Researcher: The site on this HicB family antitoxin from Microbacterium sp. mixes greasy helical surface with many acidic side chains. How does a nanobody cover the first without stranding the second away from water?

Target: MLVRVPIDHHNLYERKAEELGIPLGSWVTMQLAELYDLPIPEYIHEELAAAEQRRRADESRQELPMPRTA

Starting nanobody: QVQLQESGGGLVQAGGSLRLSCAVSGSVSNIATMGWYRQAPGKQREFVASISSSGNINYRDSVKGRFTISRDNAKNTVYLQMNSLKPEDTAVYYCNALLRGGRSRLLDNAYWGQGTQVTVSS

Predicted starting complex, target first:
Amino acid sequence: MLVRVPIDHHNLYERKAEELGIPLGSWVTMQLAELYDLPIPEYIHEELAAAEQRRRADESRQELPMPRTA
Amino acid sequence: QVQLQESGGGLVQAGGSLRLSCAVSGSVSNIATMGWYRQAPGKQREFVASISSSGNINYRDSVKGRFTISRDNAKNTVYLQMNSLKPEDTAVYYCNALLRGGRSRLLDNAYWGQGTQVTVSS
């Protein structure tokens, strides 16, 4: 499925997806699943879990002084 | 602010049962989907079960028929009844909540608990 959206709408959607740590397509799929009372696909649940694992790993590194780009 | 706290983990013999609870505190009027995940040592965190605000339920295949997810909206609590436990169910179990934004009504935020250890001995 291919859709066209205004650039400022696309930028907002991308930011929301990035905040959850999942691909934009997964973020859209999740919103539509919730809207239409469909089960969120298991692969999106796995992406959310992977994103949380990355966040926890990043928090552990951030407890040490580190350069931003290290 | 939203906080999740799991409870009900412990040590149990194979074939036994445990009931996990996850209490959600804070601004809880926007909770849409709640779920359970687990992570065994040396493995990635994996999906176990979810329940939407409308009662739509999903399970990973390996727990279907043995685990039951439910929610009590009055208490803002999700439960995982785990029956016929196997050693391969041993993991830290994490609660998750997906919340709608106040104005957007979209699933904007994900919150995770600290986890509760479940150990199933053979």

Modeller: Its CDR3 lays Leu106 and Leu107 against target Trp27, Met30 and Gln31, while Arg100 pairs with target Glu34. CDR2 meets the target loop at Asp37, and the framework covers the helix around His45. Numbering is sequential along each chain, not an antibody scheme. All structures and effects of swaps here are inferred from computation, not measured.

Researcher: Is R100E/L106I likely to gain or lose affinity?

Modeller: Likely to lose it, and no reliable complex is predicted. Glu100 would put like charge where arginine pairs with target Glu34, a plausible cause, though the change at 106 may contribute.

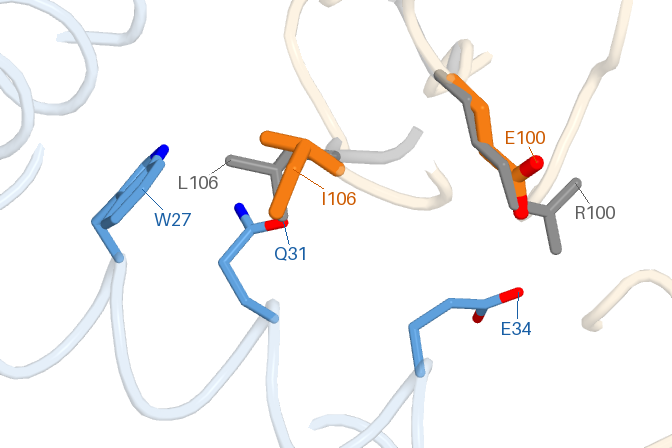
R100E/L106I near target Trp27, Gln31 and Glu34, with old side chains gray, new ones orange and target residues blue. Each close-up shows one of several predicted models, with close polar atoms joined by dashes; the text follows the consensus of the predictions, so the two can differ.

Researcher: Would N109A outcompete the baseline, our best design so far?

Modeller: Plausibly not; they look evenly matched. Either side chain only grazes target Leu20, so the amide seems dispensable. The starting design stays.

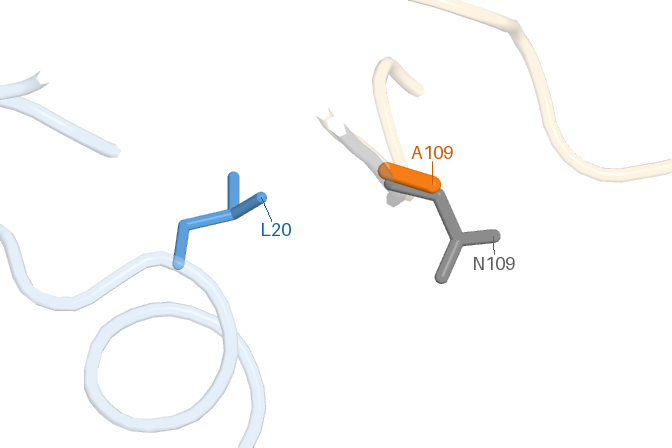
N109A beside target Leu20.

Researcher: Does S52D/N58S hold the target more firmly?

Modeller: No, about as firmly, by prediction. Both original CDR2 residues touch the target only lightly. Asp52 makes no lasting contact, and Ser58 brushes target Pro39. Binder Thr33 loses its hydrogen bond to target Glu34 at no evident net cost.

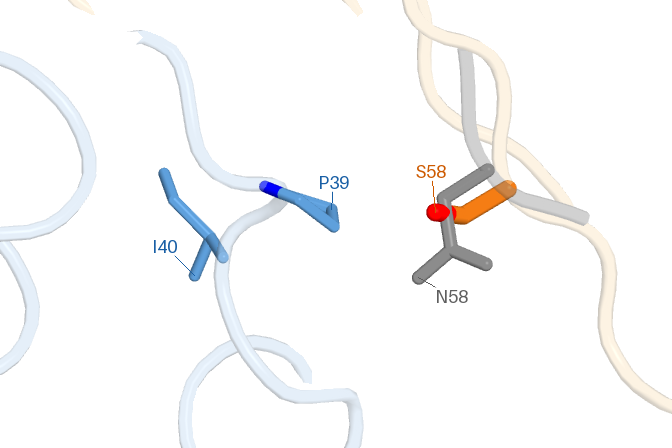
N58S beside target Pro39 and Ile40.

Researcher: How does S54R/A110V affect affinity?

Modeller: A gain is likely, and this becomes the baseline. Arg54 trades serine's hydrogen bond for side-chain contact with target Asp37, bringing positive charge to an acidic loop. Val110 settles against target Leu20, which alanine hardly reaches. Either could explain the gain.

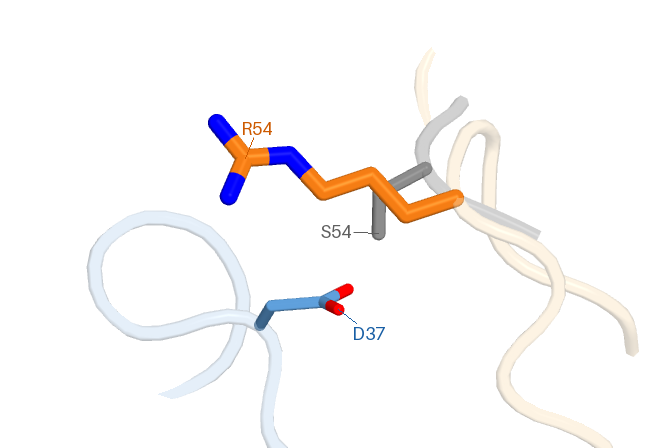
S54R beside target Asp37.

Researcher: Would A32E beat that baseline?

Modeller: No, plausibly it would lose. The small CDR1 alanine skims target Glu34, whereas glutamate presses against it. Repulsion probably outweighs a new salt bridge between binder Asp108 and target Lys16.

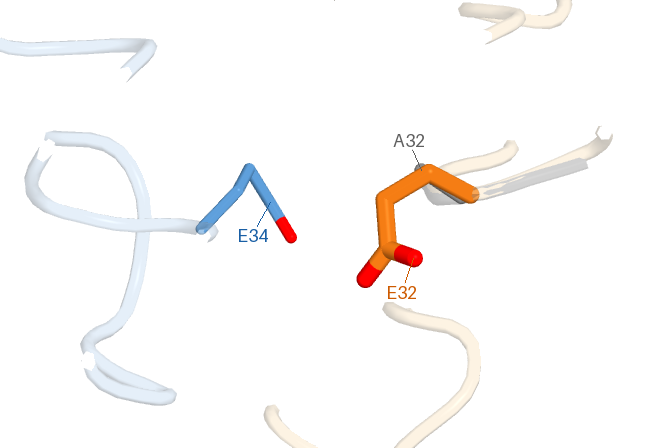
A32E beside target Glu34.

Researcher: Is the grip firmer with L98V/L107N?

Modeller: No, it is predicted to be far weaker, with no dependable pose. Leu107 normally lies across target Met30, Gln31 and Glu34, and polar asparagine probably replaces it poorly. Valine also shortens the reach of Leu98 toward target Met30, Ile40 and Leu48, so the blame cannot be divided.

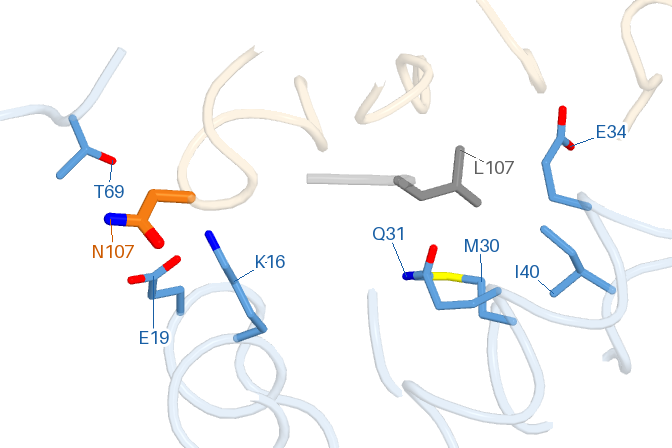
L107N, with the variant laid onto the earlier pose, near target Met30, Gln31 and Glu34.

Researcher: Should L106I/L107S/D108T gain or lose affinity?

Modeller: It is expected to lose a great deal. Ile106 only brushes target Trp27 and Gln31, and Ser107 gives up leucine's patch for a faint touch of target Lys16. Thr108 hydrogen-bonds to target Gln31, but that apparently cannot replace the lost hydrophobic contact.

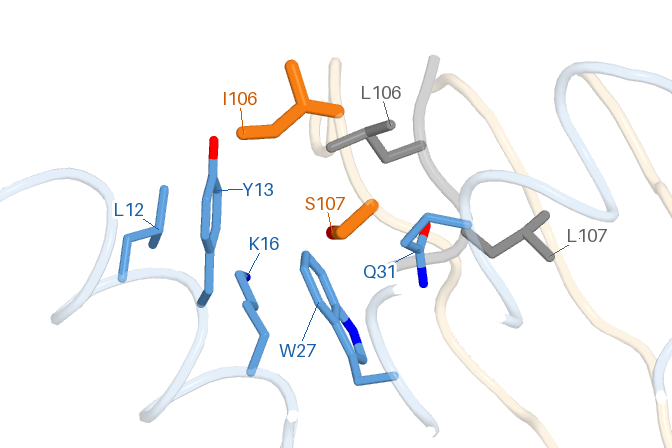
L106I/L107S, with the old binder laid onto the new pose, near target Lys16, Trp27 and Gln31.

Researcher: Could L98Y/N109T outcompete the baseline?

Modeller: No, it would plausibly lose badly. Tyr98 leans on target Met30 and hydrogen-bonds to Gln31, while Thr109 grazes target Leu20 as asparagine does. The contacts don't explain the loss, though the bulky ring is a suspect.

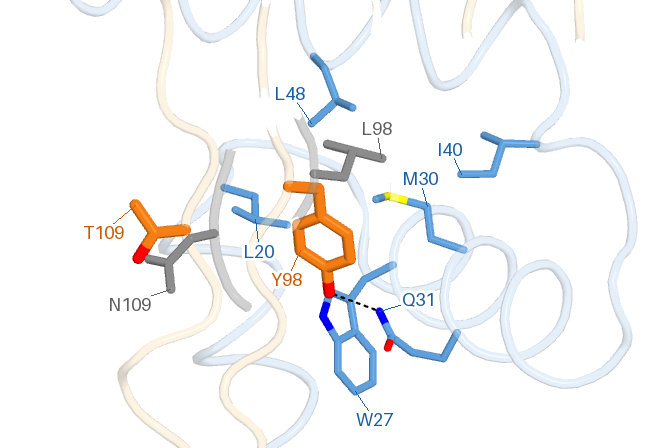
L98Y/N109T near target Leu20, Met30, Gln31 and Leu48.

Researcher: Does N58S/V110L bind more firmly?

Modeller: No, about equally in the prediction, so the baseline stays. Ser58 drops asparagine's hydrogen bond to the backbone of target Ile40. Position 110 shifts from target Leu20 to Leu48, which binder Trp112 releases, and binder Arg54 gains a salt bridge to target Asp37. These exchanges may cancel.

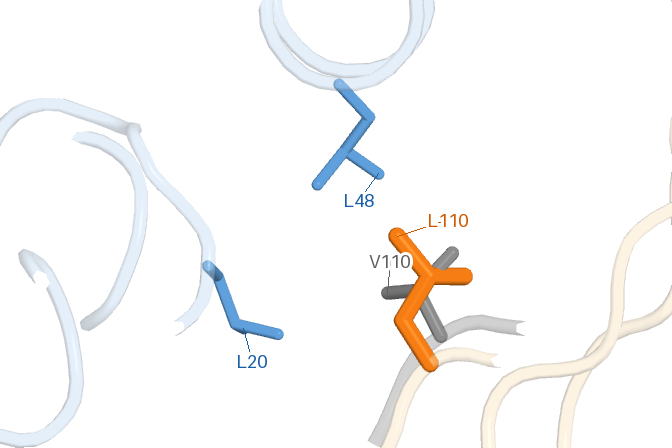
V110L with target Leu20 and Leu48.

Researcher: Which way does L107I move affinity?

Modeller: Likely upward, and it is carried forward. Isoleucine keeps leucine's contacts with target Met30, Gln31 and Glu34, including the backbone hydrogen bond to Gln31, while binder Val110 slips off target Leu20. The contacts offer no clear reason; branching nearer the backbone may fit or steady the loop better.

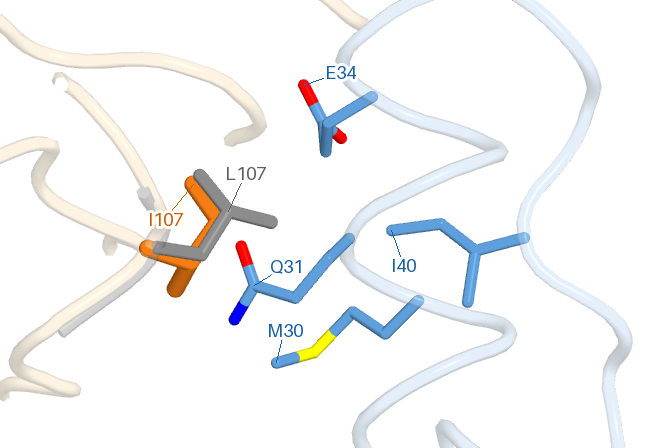
L107I near target Met30, Gln31 and Glu34.

Researcher: Would L98R/L106Q win against this baseline?

Modeller: No, plausibly it would fall far behind, and no trustworthy complex emerges. Arginine brings charge near target Met30, Ile40 and Leu48, and glutamine replaces the leucine covering target Trp27. Both would be costly to strip of water.

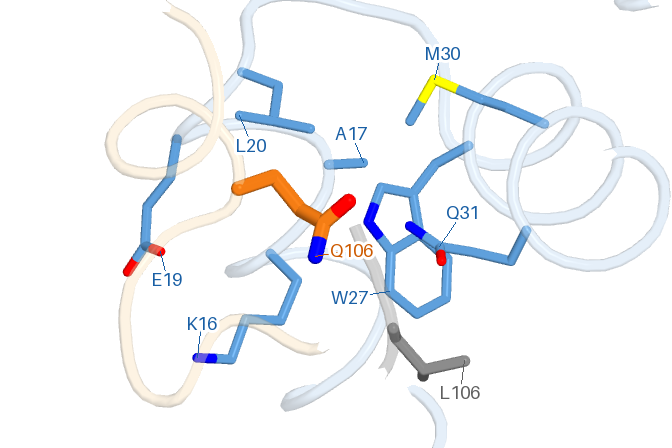
L106Q, with the variant laid onto the earlier pose, near target Leu20, Trp27 and Gln31.

Researcher: Does N56L/I107Q/N109L tighten the hold?

Modeller: No, the predicted hold is much looser, with the pose unresolved. Leu56 cannot make asparagine's side-chain hydrogen bond to the backbone of target Asp37, and 109 has been peripheral. Gln107 is my suspect, since every variant with a polar residue there fares badly, though none isolates it.

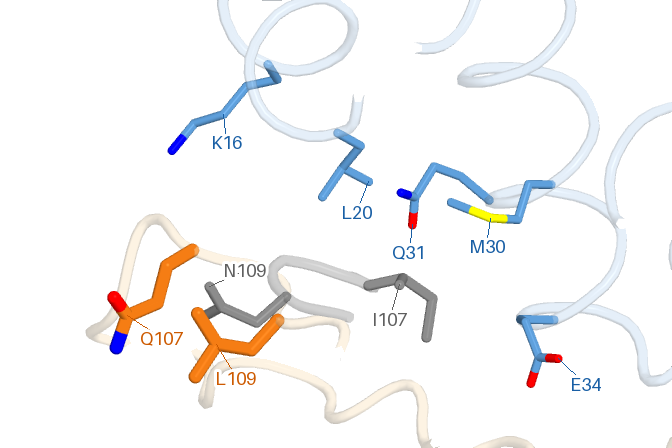
I107Q/N109L, with the variant laid onto the earlier pose, near target Leu20, Met30 and Gln31.

Researcher: Is affinity likely to rise or fall with N56H/L106Q?

Modeller: Likely to fall sharply. His56 keeps the hydrogen bond to the backbone of target Asp37 and adds contact with Pro39. But Gln106 scarcely meets target Trp27 and Gln31, and binder Ile107 loosens from Gln31. Weakened CDR3 packing is the likelier cause.

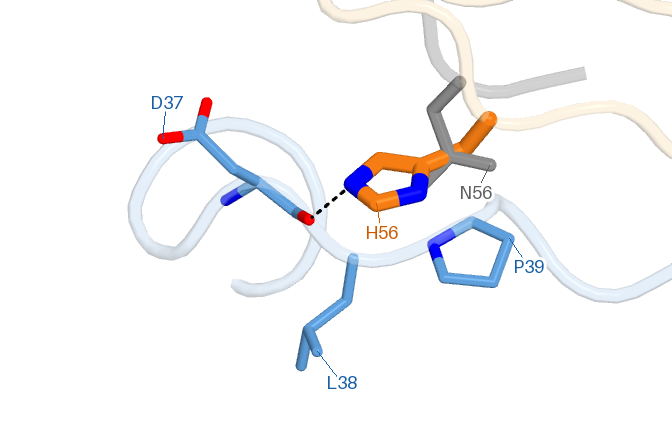
N56H beside target Asp37, Leu38 and Pro39.

Researcher: Would L98Y alone outcompete the baseline?

Modeller: No, plausibly it would lose by a wide margin. Tyrosine contacts target Met30, Ile40, His45 and Leu48 and hydrogen-bonds to His45, yet binder Trp112 loses target Leu48. Both tyrosine variants fare badly despite added contact, suggesting this spot suits leucine's size and shape.

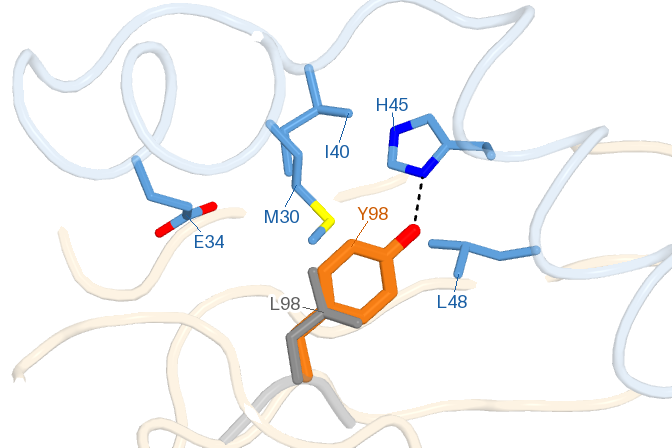
L98Y among target Met30, Ile40, His45 and Leu48.

Researcher: Is the target held more firmly with L99V/D108A?

Modeller: Yes, more firmly by prediction, and both swaps join the baseline. Position 99 makes no consistent target contact either way, and Ala108 grazes target Leu20 while losing aspartate's faint contact with Lys16. The contacts leave this unexplained; loop shape or shedding an acid may matter.

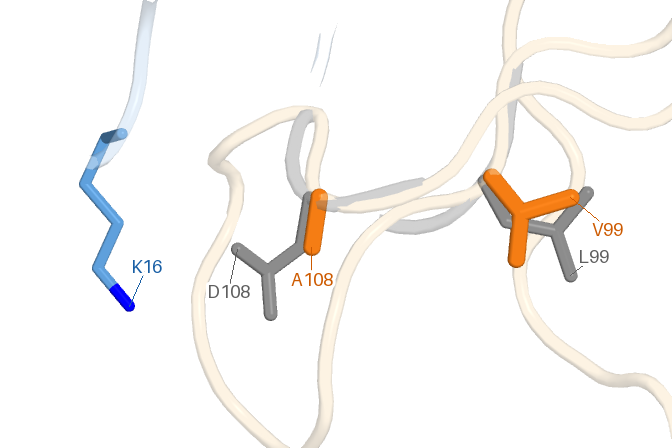
L99V/D108A with target Lys16.

Researcher: Does T33V/N56V/R105G gain or lose affinity?

Modeller: It likely gains, and becomes the baseline. Val33 gives up threonine's hydrogen bond to target Glu34. Val56 trades its predecessor's hydrogen bond for a snug fit against target Asp37 and Pro39. Position 105 stays clear of the target. Binder Ala32 closes on target Glu34, and Asn58 engages target Pro39 and Ile40. Closer packing may outweigh the lost bonds, but no swap is isolated.

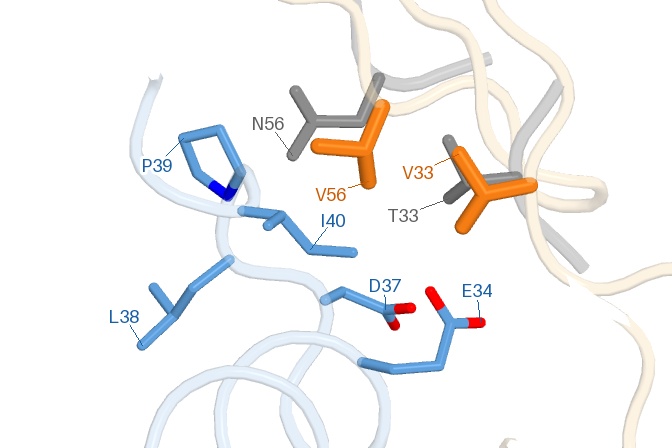
T33V/N56V near target Glu34, Asp37, Pro39 and Ile40.

Researcher: Would R54K/N58Y outcompete that?

Modeller: Plausibly not; they look level. Lysine preserves arginine's salt bridge to target Asp37. Tyr58 loses the hydrogen bond to the backbone of target Ile40 but lies along Pro39 and Glu42, apparently an even trade.

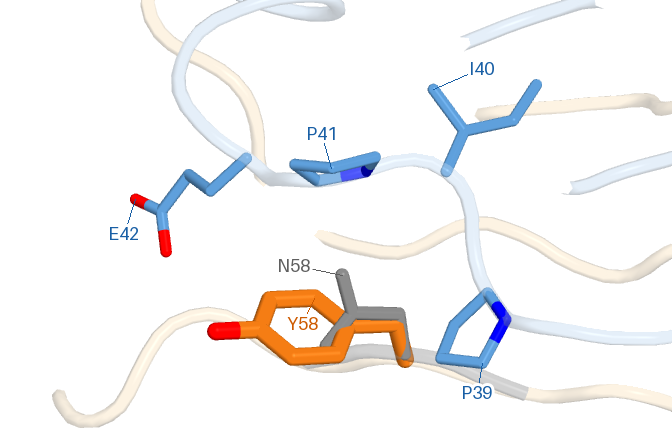
N58Y beside target Pro39, Ile40 and Glu42.

Researcher: Which design is best overall?

Modeller: The one carrying T33V/S54R/N56V/L99V/R105G/L107I/D108A/A110V. It has a confident modelled interface and is predicted to bind far better than the start.

Final nanobody: QVQLQESGGGLVQAGGSLRLSCAVSGSVSNIAVMGWYRQAPGKQREFVASISSRGVINYRDSVKGRFTISRDNAKNTVYLQMNSLKPEDTAVYYCNALVRGGRSGLIANVYWGQGTQVTVSS

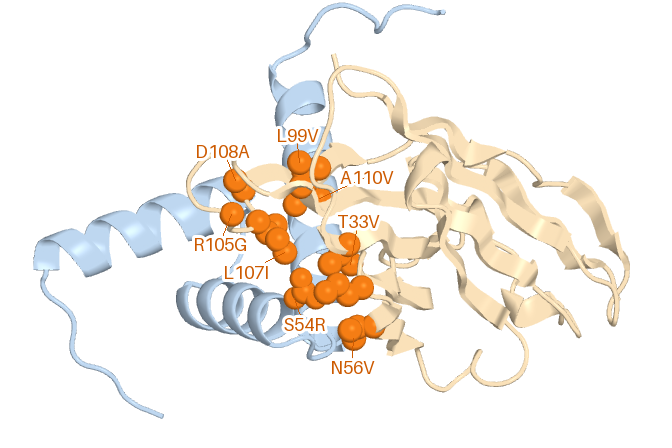
The final complex, with target pale blue, binder pale orange and side chains changed from the start as orange spheres.

Researcher: What does this target want from a binder?

Modeller: The predictions favor a hydrophobic CDR3, with Leu98 beside target Leu48, Leu106 on target Trp27 and Ile107 across target Met30 and Glu34. They favor positive charge facing the acids: Arg100 at target Glu34, and arginine or lysine at 54 for target Asp37. Valine at 56 fits beside target Pro39, while 58 seems tolerant. Binder Tyr37, Arg45, Phe47, Ser50 and Trp112 hold the target helix from Glu42 to Gln53, though no variant tests them.

They disfavor acids facing target Glu34, tyrosine at 98 and, judging from combined swaps, polar side chains at 106 or 107.